# Side-chain swaps in a minibinder for a Brumimicrobium DUF7793 protein

Target, a DUF7793 domain-containing protein from Brumimicrobium (possibly a single domain of it): MKVIVKKSLGYADVTIYDNDIFHTHVLSAKPLTLEQAKEITNFRMTNMKGRKALMLSTGEDRYIIPTQEALDYIQSTNRAATVKGDAFVIKSLSQRLFIKTVNNLRKMQTPVSFFASNQKAIDWLLRIKS

Starting binder, 71 residues: MKKKKKLMKMIKKEIKKIVNRLVDKEFEKIENGDGDDSDFDLDGFDLEEAREEAKKELREYKIKQLLRKLN

Predicted structure:
Amino acid sequence: MKVIVKKSLGYADVTIYDNDIFHTHVLSAKPLTLEQAKEITNFRMTNMKGRKALMLSTGEDRYIIPTQEALDYIQSTNRAATVKGDAFVIKSLSQRLFIKTVNNLRKMQTPVSFFASNQKAIDWLLRIKS
Amino acid sequence: MKKKKKLMKMIKKEIKKIVNRLVDKEFEKIENGDGDDSDFDLDGFDLEEAREEAKKELREYKIKQLLRKLN
Repeated sequence: MKVIVKKSLGYADVTIYDNDIFHTHVLSAKPLTLEQAKEITNFRMTNMKGRKALMLSTGEDRYIIPTQEALDYIQSTNRAATVKGDAFVIKSLSQRLFIKTVNNLRKMQTPVSFFASNQKAIDWLLRIKS
Repeated sequence: MKKKKKLMKMIKKEIKKIVNRLVDKEFEKIENGDGDDSDFDLDGFDLEEAREEAKKELREYKIKQLLRKLN
């Protein structure tokens, strides 16, 4: 897959690929804030021009749950209308156990799945693209 | 003051029980091969350490969320 556009936000790097994958790579060790979630969404909506995104989420070491305000925003009906699914790459077994037991992910209005590798996450996203 | 501190201790104890049950349930799914965890390589993991780390992190998260609701 080929990069169409890429932007460094400091707390995260965001990349749009030619297969509609929107990759957010989180660099910050702090919970994503509402303002940051809006910045990522604005970038995505501006550059994807109405196409629905296949969301790929990765991080450096640990998955850090966003602030509650950011979670409310990403779980909204308005966001769900612009997203086909969310794939999270989580390599740590303890982190996977933690995230699967956190009640917040049950509130996502999109298909959500978890993977230990980027490639398996991408494969899953492309299967739901249609 | 003492009643509020005692109540918080009781709440934290109940959170610990709930967290232990939830994490153990998810861990059993992983050990049994159930669910979507097939892409984790379990060889070389200290499974007990991973389970205990998840419990600690979930307890801290649940307590933090409760304290935010009390403000």

The site centers on a target helix that exposes hydrophobic L93, L97, F98 and V102 alongside basic R96 and K100. The binder meets it with two helices and the aspartate-rich loop between them. All structures here are models, and every binding effect is a prediction drawn from them, not a measurement. Each round applies swaps to the baseline, the best design up to that point.

## 1. K64D

Upon the K64D swap, the complex is predicted to form far more readily. Neither side chain at this position in binder helix 2 holds a steady contact with the target. Elsewhere, binder I30, F40 and F45 gain packing against target R96, L93 and S92, respectively, while binder Q65 and R68 lose their bonds to target Q68 and E69.

Local contacts do not explain the gain, though a more negative binder may suit this basic site. K64D enters the baseline.

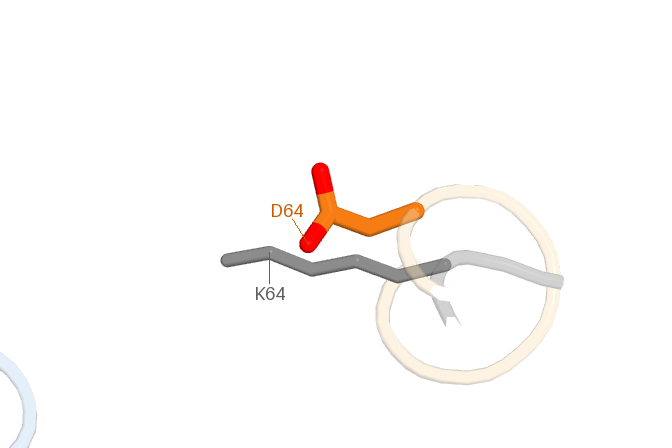
K64D, with the old side chain gray and the new one orange; target residues, blue in these close-ups, are too distant to appear here. Each close-up shows one of several predicted models, with close polar atoms joined by dashes; the text follows the consensus of the predictions, so the two can differ.

## 2. A50K

Benchmarked against the baseline, the A50K variant ranks far lower for predicted binding. A50, in helix 2, rests against target L93 and S94, and with lysine the model finds no reliable placement for the binder. A long, charged side chain probably cannot fit where a methyl group sits snugly. The baseline keeps A50.

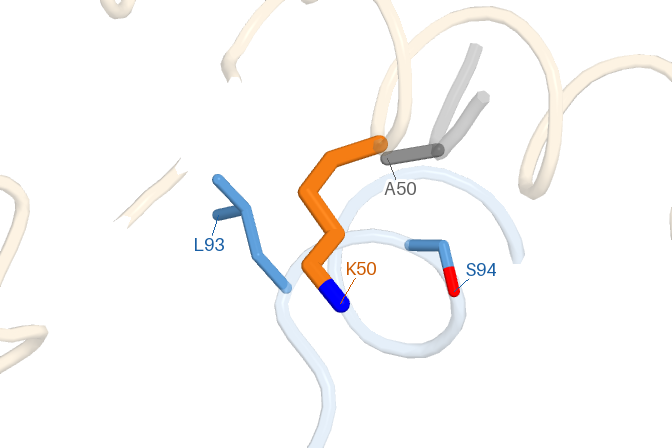
A50K beside target L93 and S94.

## 3. E53L, A54S, L58Q and Y61N

If E53L, A54S, L58Q and Y61N are made together, binding is predicted to be far poorer. In baseline helix 2, E53 hydrogen-bonds to target S94, while A54, L58 and Y61 collectively cover target I65, S94, L97, F98, T101 and V102. The variant has no dependable binding geometry.

Turning this greasy face polar plausibly costs hydrophobic burial, but the swaps cannot be judged separately. None is kept.

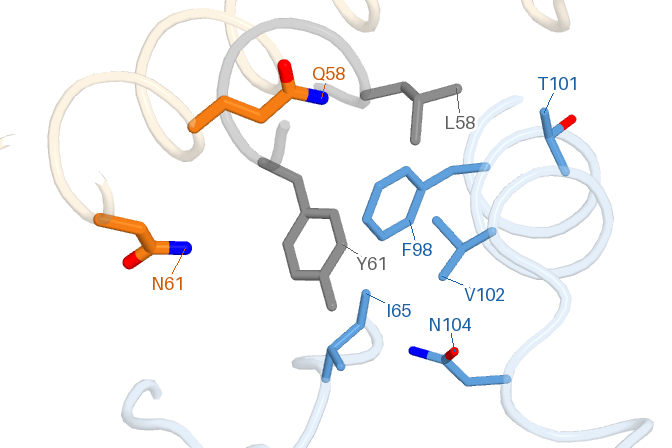
Y61N and L58Q, laid onto the earlier pose, near target I65, F98, T101 and V102.

## 4. D37Y

D37Y on the binder leaves predicted binding roughly flat against the baseline. In the loop, D37 forms salt bridges with target R96 and K100, whereas tyrosine lies against L93, R96 and L97. Binder D36 adds packing on target K100, and binder I30, F45 and A54 lose some of theirs. New nonpolar contact appears to offset the lost charge pairing. The baseline is unchanged.

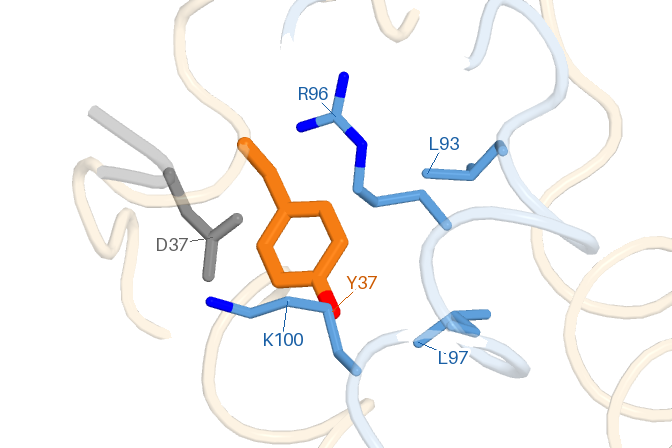
D37Y with target L93, R96, L97 and K100.

## 5. V23P, D36S, F40Y and A50Y

For the variant with V23P, D36S, F40Y and A50Y, predicted affinity falls far below the baseline. Beforehand, V23 in helix 1 touches target T101, and D36 pairs with target K100 and R106. Loop residue F40 contacts target L93, R96 and A116, and A50 abuts L93 and S94. Afterward, the binder cannot be placed with confidence.

A helical proline, a lost charge, an added hydroxyl or crowding at position 50 could each contribute. The set is discarded.

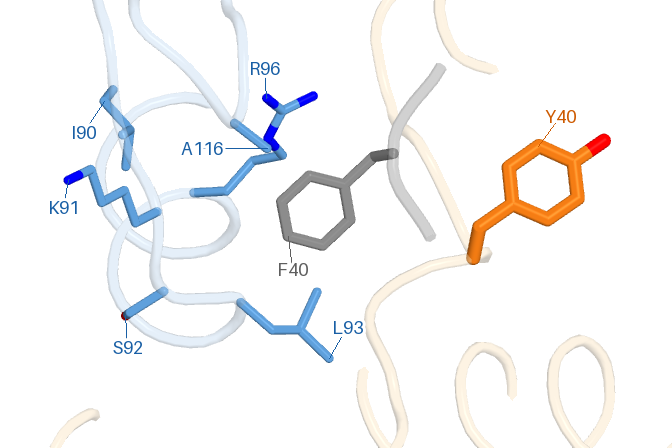
F40Y, superimposed on the earlier pose, near target S92, L93, R96 and A116.

## 6. F27M, L47I, E57P and L58V

According to the prediction, F27M, L47I, E57P and L58V together make the binder about as good as before at holding the target. In helix 1, M27 retains the contact with target L97 and also reaches L93. In helix 2, position 47 only grazes target L93 either way. P57 stays against target F98 but gives up the glutamate's bonds to R62 and Q95, and the shorter V58 keeps F98 and T101 but loses V102.

These positions seem to tolerate nonpolar substitutes, although gains and losses may cancel. The baseline stands.

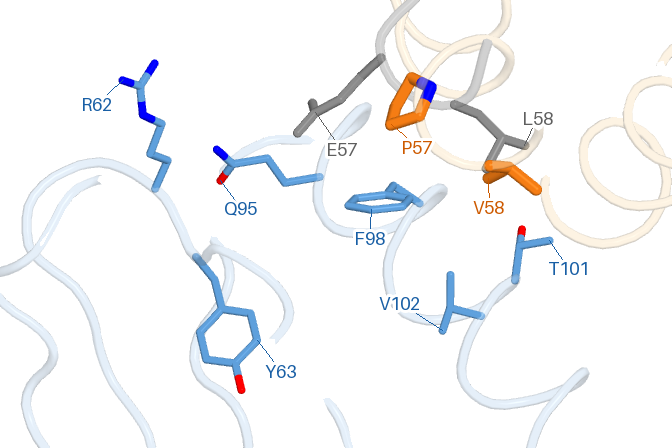
L58V and E57P with target R62, Q95, F98, T101 and V102.

## 7. E53P

Upon the E53P swap, the modeled complex forms far less readily. E53 hydrogen-bonds to target S94, and the proline variant yields no trustworthy pose. Proline cannot make that side-chain bond and may distort helix 2, although its tolerance at position 57 in round 6 suggests that location matters. E53 stays.

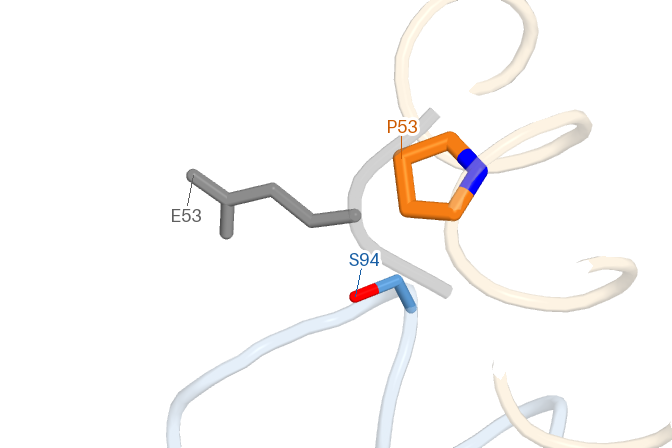
E53P next to target S94.

## 8. D36Y

Benchmarked against the baseline, D36Y ranks far lower for computed binding. D36 forms salt bridges with target K100 and R106 and a hydrogen bond with S113. Tyrosine merely leans on R96 and K100. Binder D37 also loses its salt bridge to target K100, and binder I30 and F45 shed contacts.

Unlike its neighbor at 37, this loop position appears to need its carboxylate. The swap is dropped.

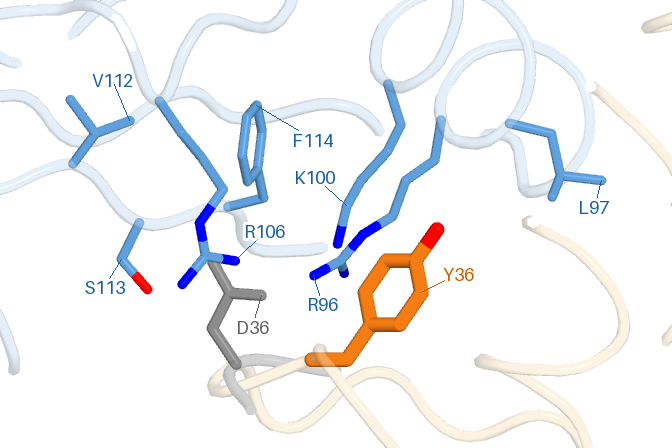
D36Y among target R96, K100, R106 and S113.

## 9. E26M

If E26M is made, binding is expected to be far poorer. E26, in helix 1, lies against target K100, and with methionine no convincing arrangement emerges. Methionine offers similar length without charge, so attraction to the lysine may matter more than packing. The baseline retains E26.

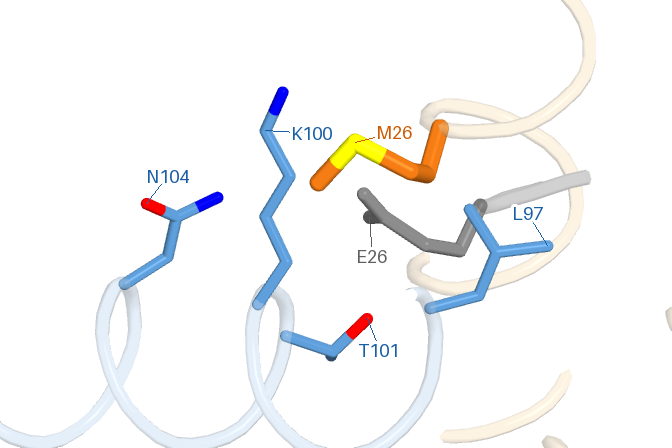
E26M near target L97, K100, T101 and N104.

## 10. E53D

E53D on the binder brings predicted binding down against the baseline. Aspartate keeps the charge but is one methylene shorter, and the hydrogen bond to target S94 gives way to marginal contact. Reach therefore seems to matter, and aspartate's weaker preference for helices may add to the cost. The swap is not kept.

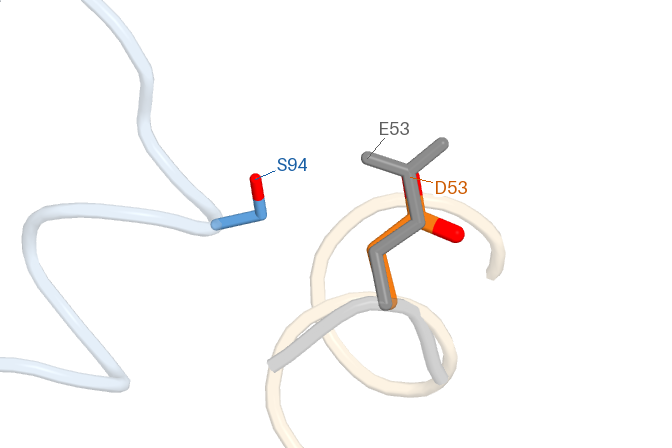
E53D beside target S94.

## 11. E26Q

For the E26Q variant, predicted affinity falls steeply relative to the baseline. Glutamine nearly matches the shape of the glutamate lying against target K100, yet the binder's position again becomes uncertain. Together with E26M, this points to negative charge as the useful property. E26 remains.

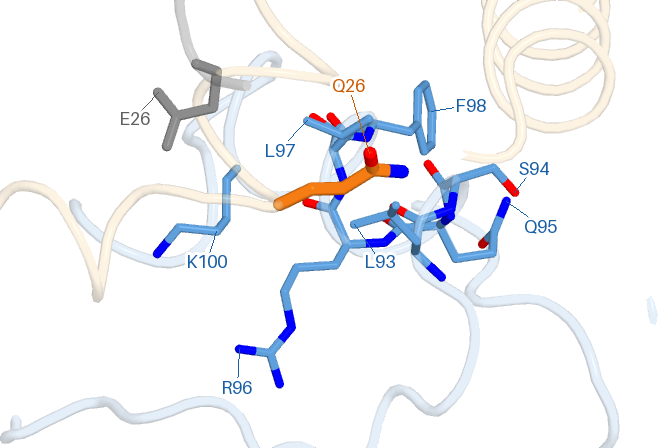
E26Q, overlaid on the earlier pose, with target residues including R96, L97 and K100.

## 12. Q65E

According to the prediction, Q65E makes the binder better at holding the target. Both side chains at this helix 2 position only brush target Q68, but neighboring binder D64 gains a hydrogen bond to that residue. The benefit may be indirect, through this bond or through added negative charge near a basic surface. Q65E joins the baseline.

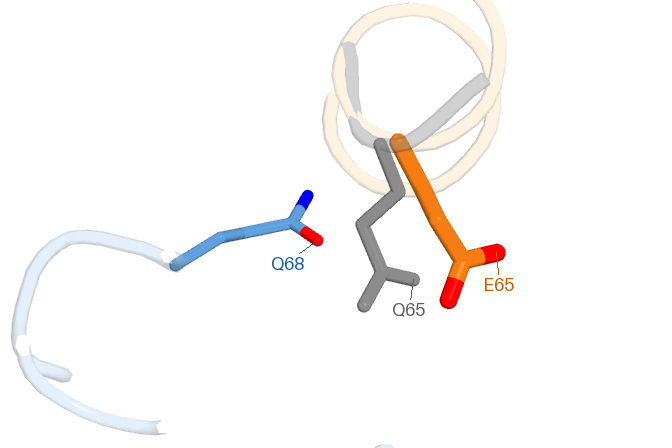
Q65E near target Q68, with the old binder laid onto the new pose.

## 13. D37Y, E57S, Y61F and R68Y

Upon swapping in D37Y, E57S, Y61F and R68Y, the complex is predicted to form more readily. Y37 again trades salt bridges for packing on target L93, R96 and L97. S57 keeps target F98 but loses R62 and Q95. F61 gives up the tyrosine's hydrogen bonds to target Q68 and R106 and nestles among I65, L71, F98, V102 and R106. Y68 stays against target Q68 and E69, replacing a salt bridge to D72 with packing and a hydrogen bond.

Elsewhere, binder I30 reaches target L93, while binder E26 loses a salt bridge to target K100 and binder K29 comes close to that like charge. Broader aromatic packing may outweigh the polar losses, but no single swap can be credited, and D37Y alone was neutral in round 4. All four are carried forward.

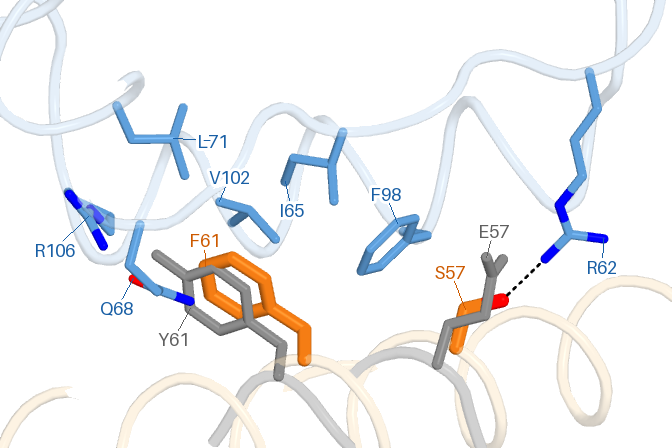
Y61F and E57S with target R62, I65, L71, F98, V102 and R106.

## 14. D39H, F45L, F61Y and Y68Q

Benchmarked against the baseline, the variant with D39H, F45L, F61Y and Y68Q ranks far lower for predicted binding. In the baseline loop, D39 pairs with target R96 and hydrogen-bonds to the A116 backbone, while F45 covers target L93. F61 and Y68 make the contacts described in round 13. The variant has no well-defined pose.

Losing an acid and two rings may be responsible. Tyrosine at 61 was accommodated earlier, so it is unlikely to be the sole cause. The set is dropped.

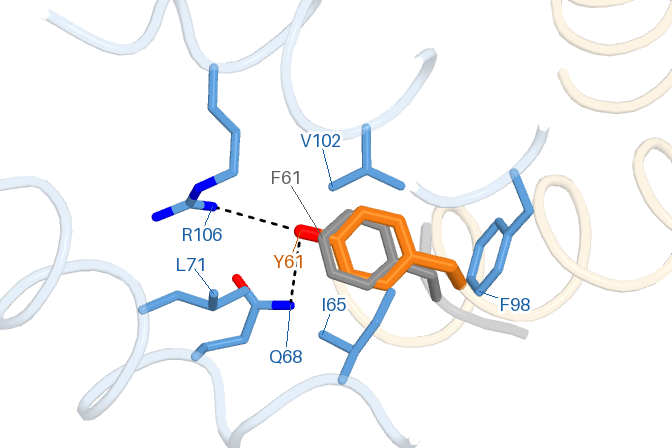
F61Y among target I65, Q68, L71, F98, V102 and R106.

## 15. A50S

If A50S is made, predicted binding is comparable to the baseline. Serine preserves the contacts with target L93 and S94, while binder F45 picks up target S92 and binder E53 pairs with target R62. Set beside A50K, this suggests that small size matters more here than strict hydrophobicity. The baseline keeps alanine.

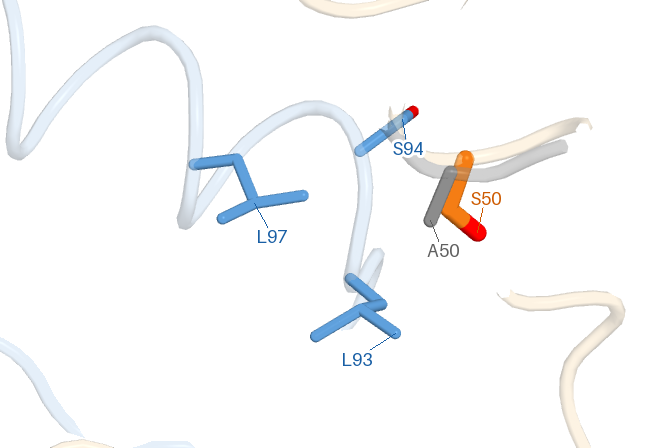
A50S with target L93, S94 and L97.

## 16. F27L

F27L on the binder sends predicted binding down against the baseline. Leucine still meets target L97, but nearby binder I30 loses contact with target L93. Leucine may lack the reach to fill this space, consistent with the longer methionine being tolerated alongside other swaps in round 6. F27 stays.

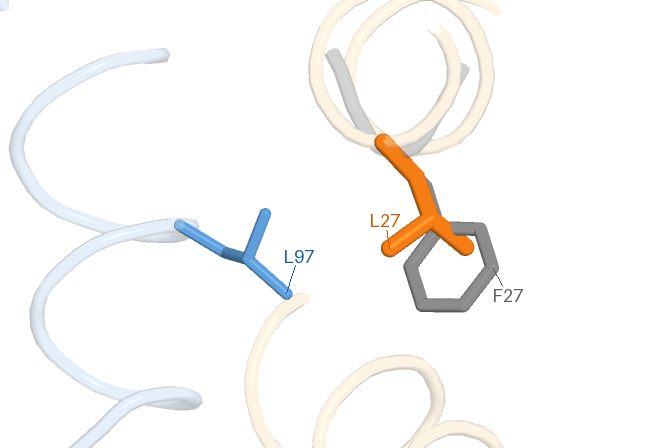
F27L against target L97.

## 17. E60D

For the E60D variant, predicted affinity stays about level with the baseline. Neither acid at this helix 2 position has a lasting target contact, and the charge is conserved, so little change is expected. The swap is not adopted.

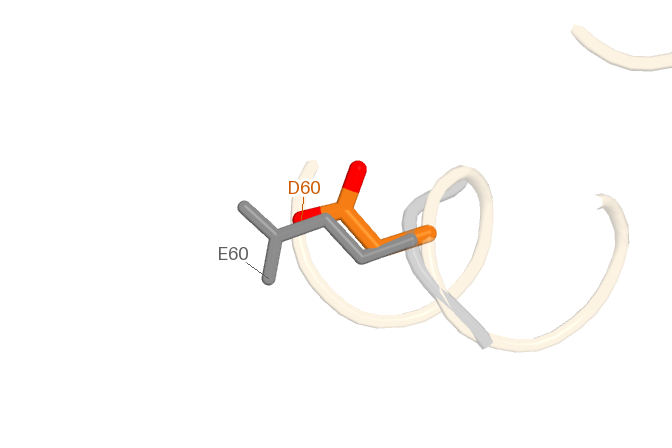
E60D, with no target residue near enough to be drawn.

## The best design

The best design comes from round 13 and carries D37Y, E57S, Y61F, K64D, Q65E and R68Y. Its predicted binding is far better than that of the start, and its interface is modeled with confidence.

Final sequence: MKKKKKLMKMIKKEIKKIVNRLVDKEFEKIENGDGDYSDFDLDGFDLEEAREEAKKSLREFKIDELLYKLN

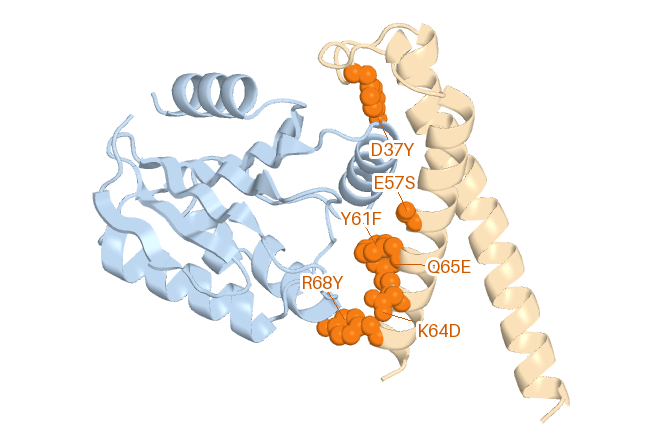
The whole final complex, with the target pale blue, the binder pale orange and side chains that differ from the start as orange spheres.

## What the target wants from a binder

The predictions favor nonpolar cover for target L93, L97, F98 and V102. Binder F27, I30, Y37, F40, L42 and F45 gather on the L93 and L97 end, while A54, L58 and F61 cover F98 and its neighbors. Position 27 does better with phenylalanine than leucine, and position 50 suits a small residue such as alanine or serine. Y68 extends the interface to target D72, although its individual benefit is untested.

The predictions also favor acids around this core. The clearest cases are binder E26 and D36 near target K100, and a full-length glutamate at 53 beside target S94. Binder D39 pairs with target R96. Acids at 64 and 65 each improve predicted binding, and in the final model both meet target Q68, with E65 also bridging to R106.

The changes to avoid are neutralizing positions 26 or 36, placing a long side chain at 50, and putting aspartate or proline at 53. Making the hydrophobic face of helix 2 polar also looks unfavorable, though that evidence comes only from combined swaps.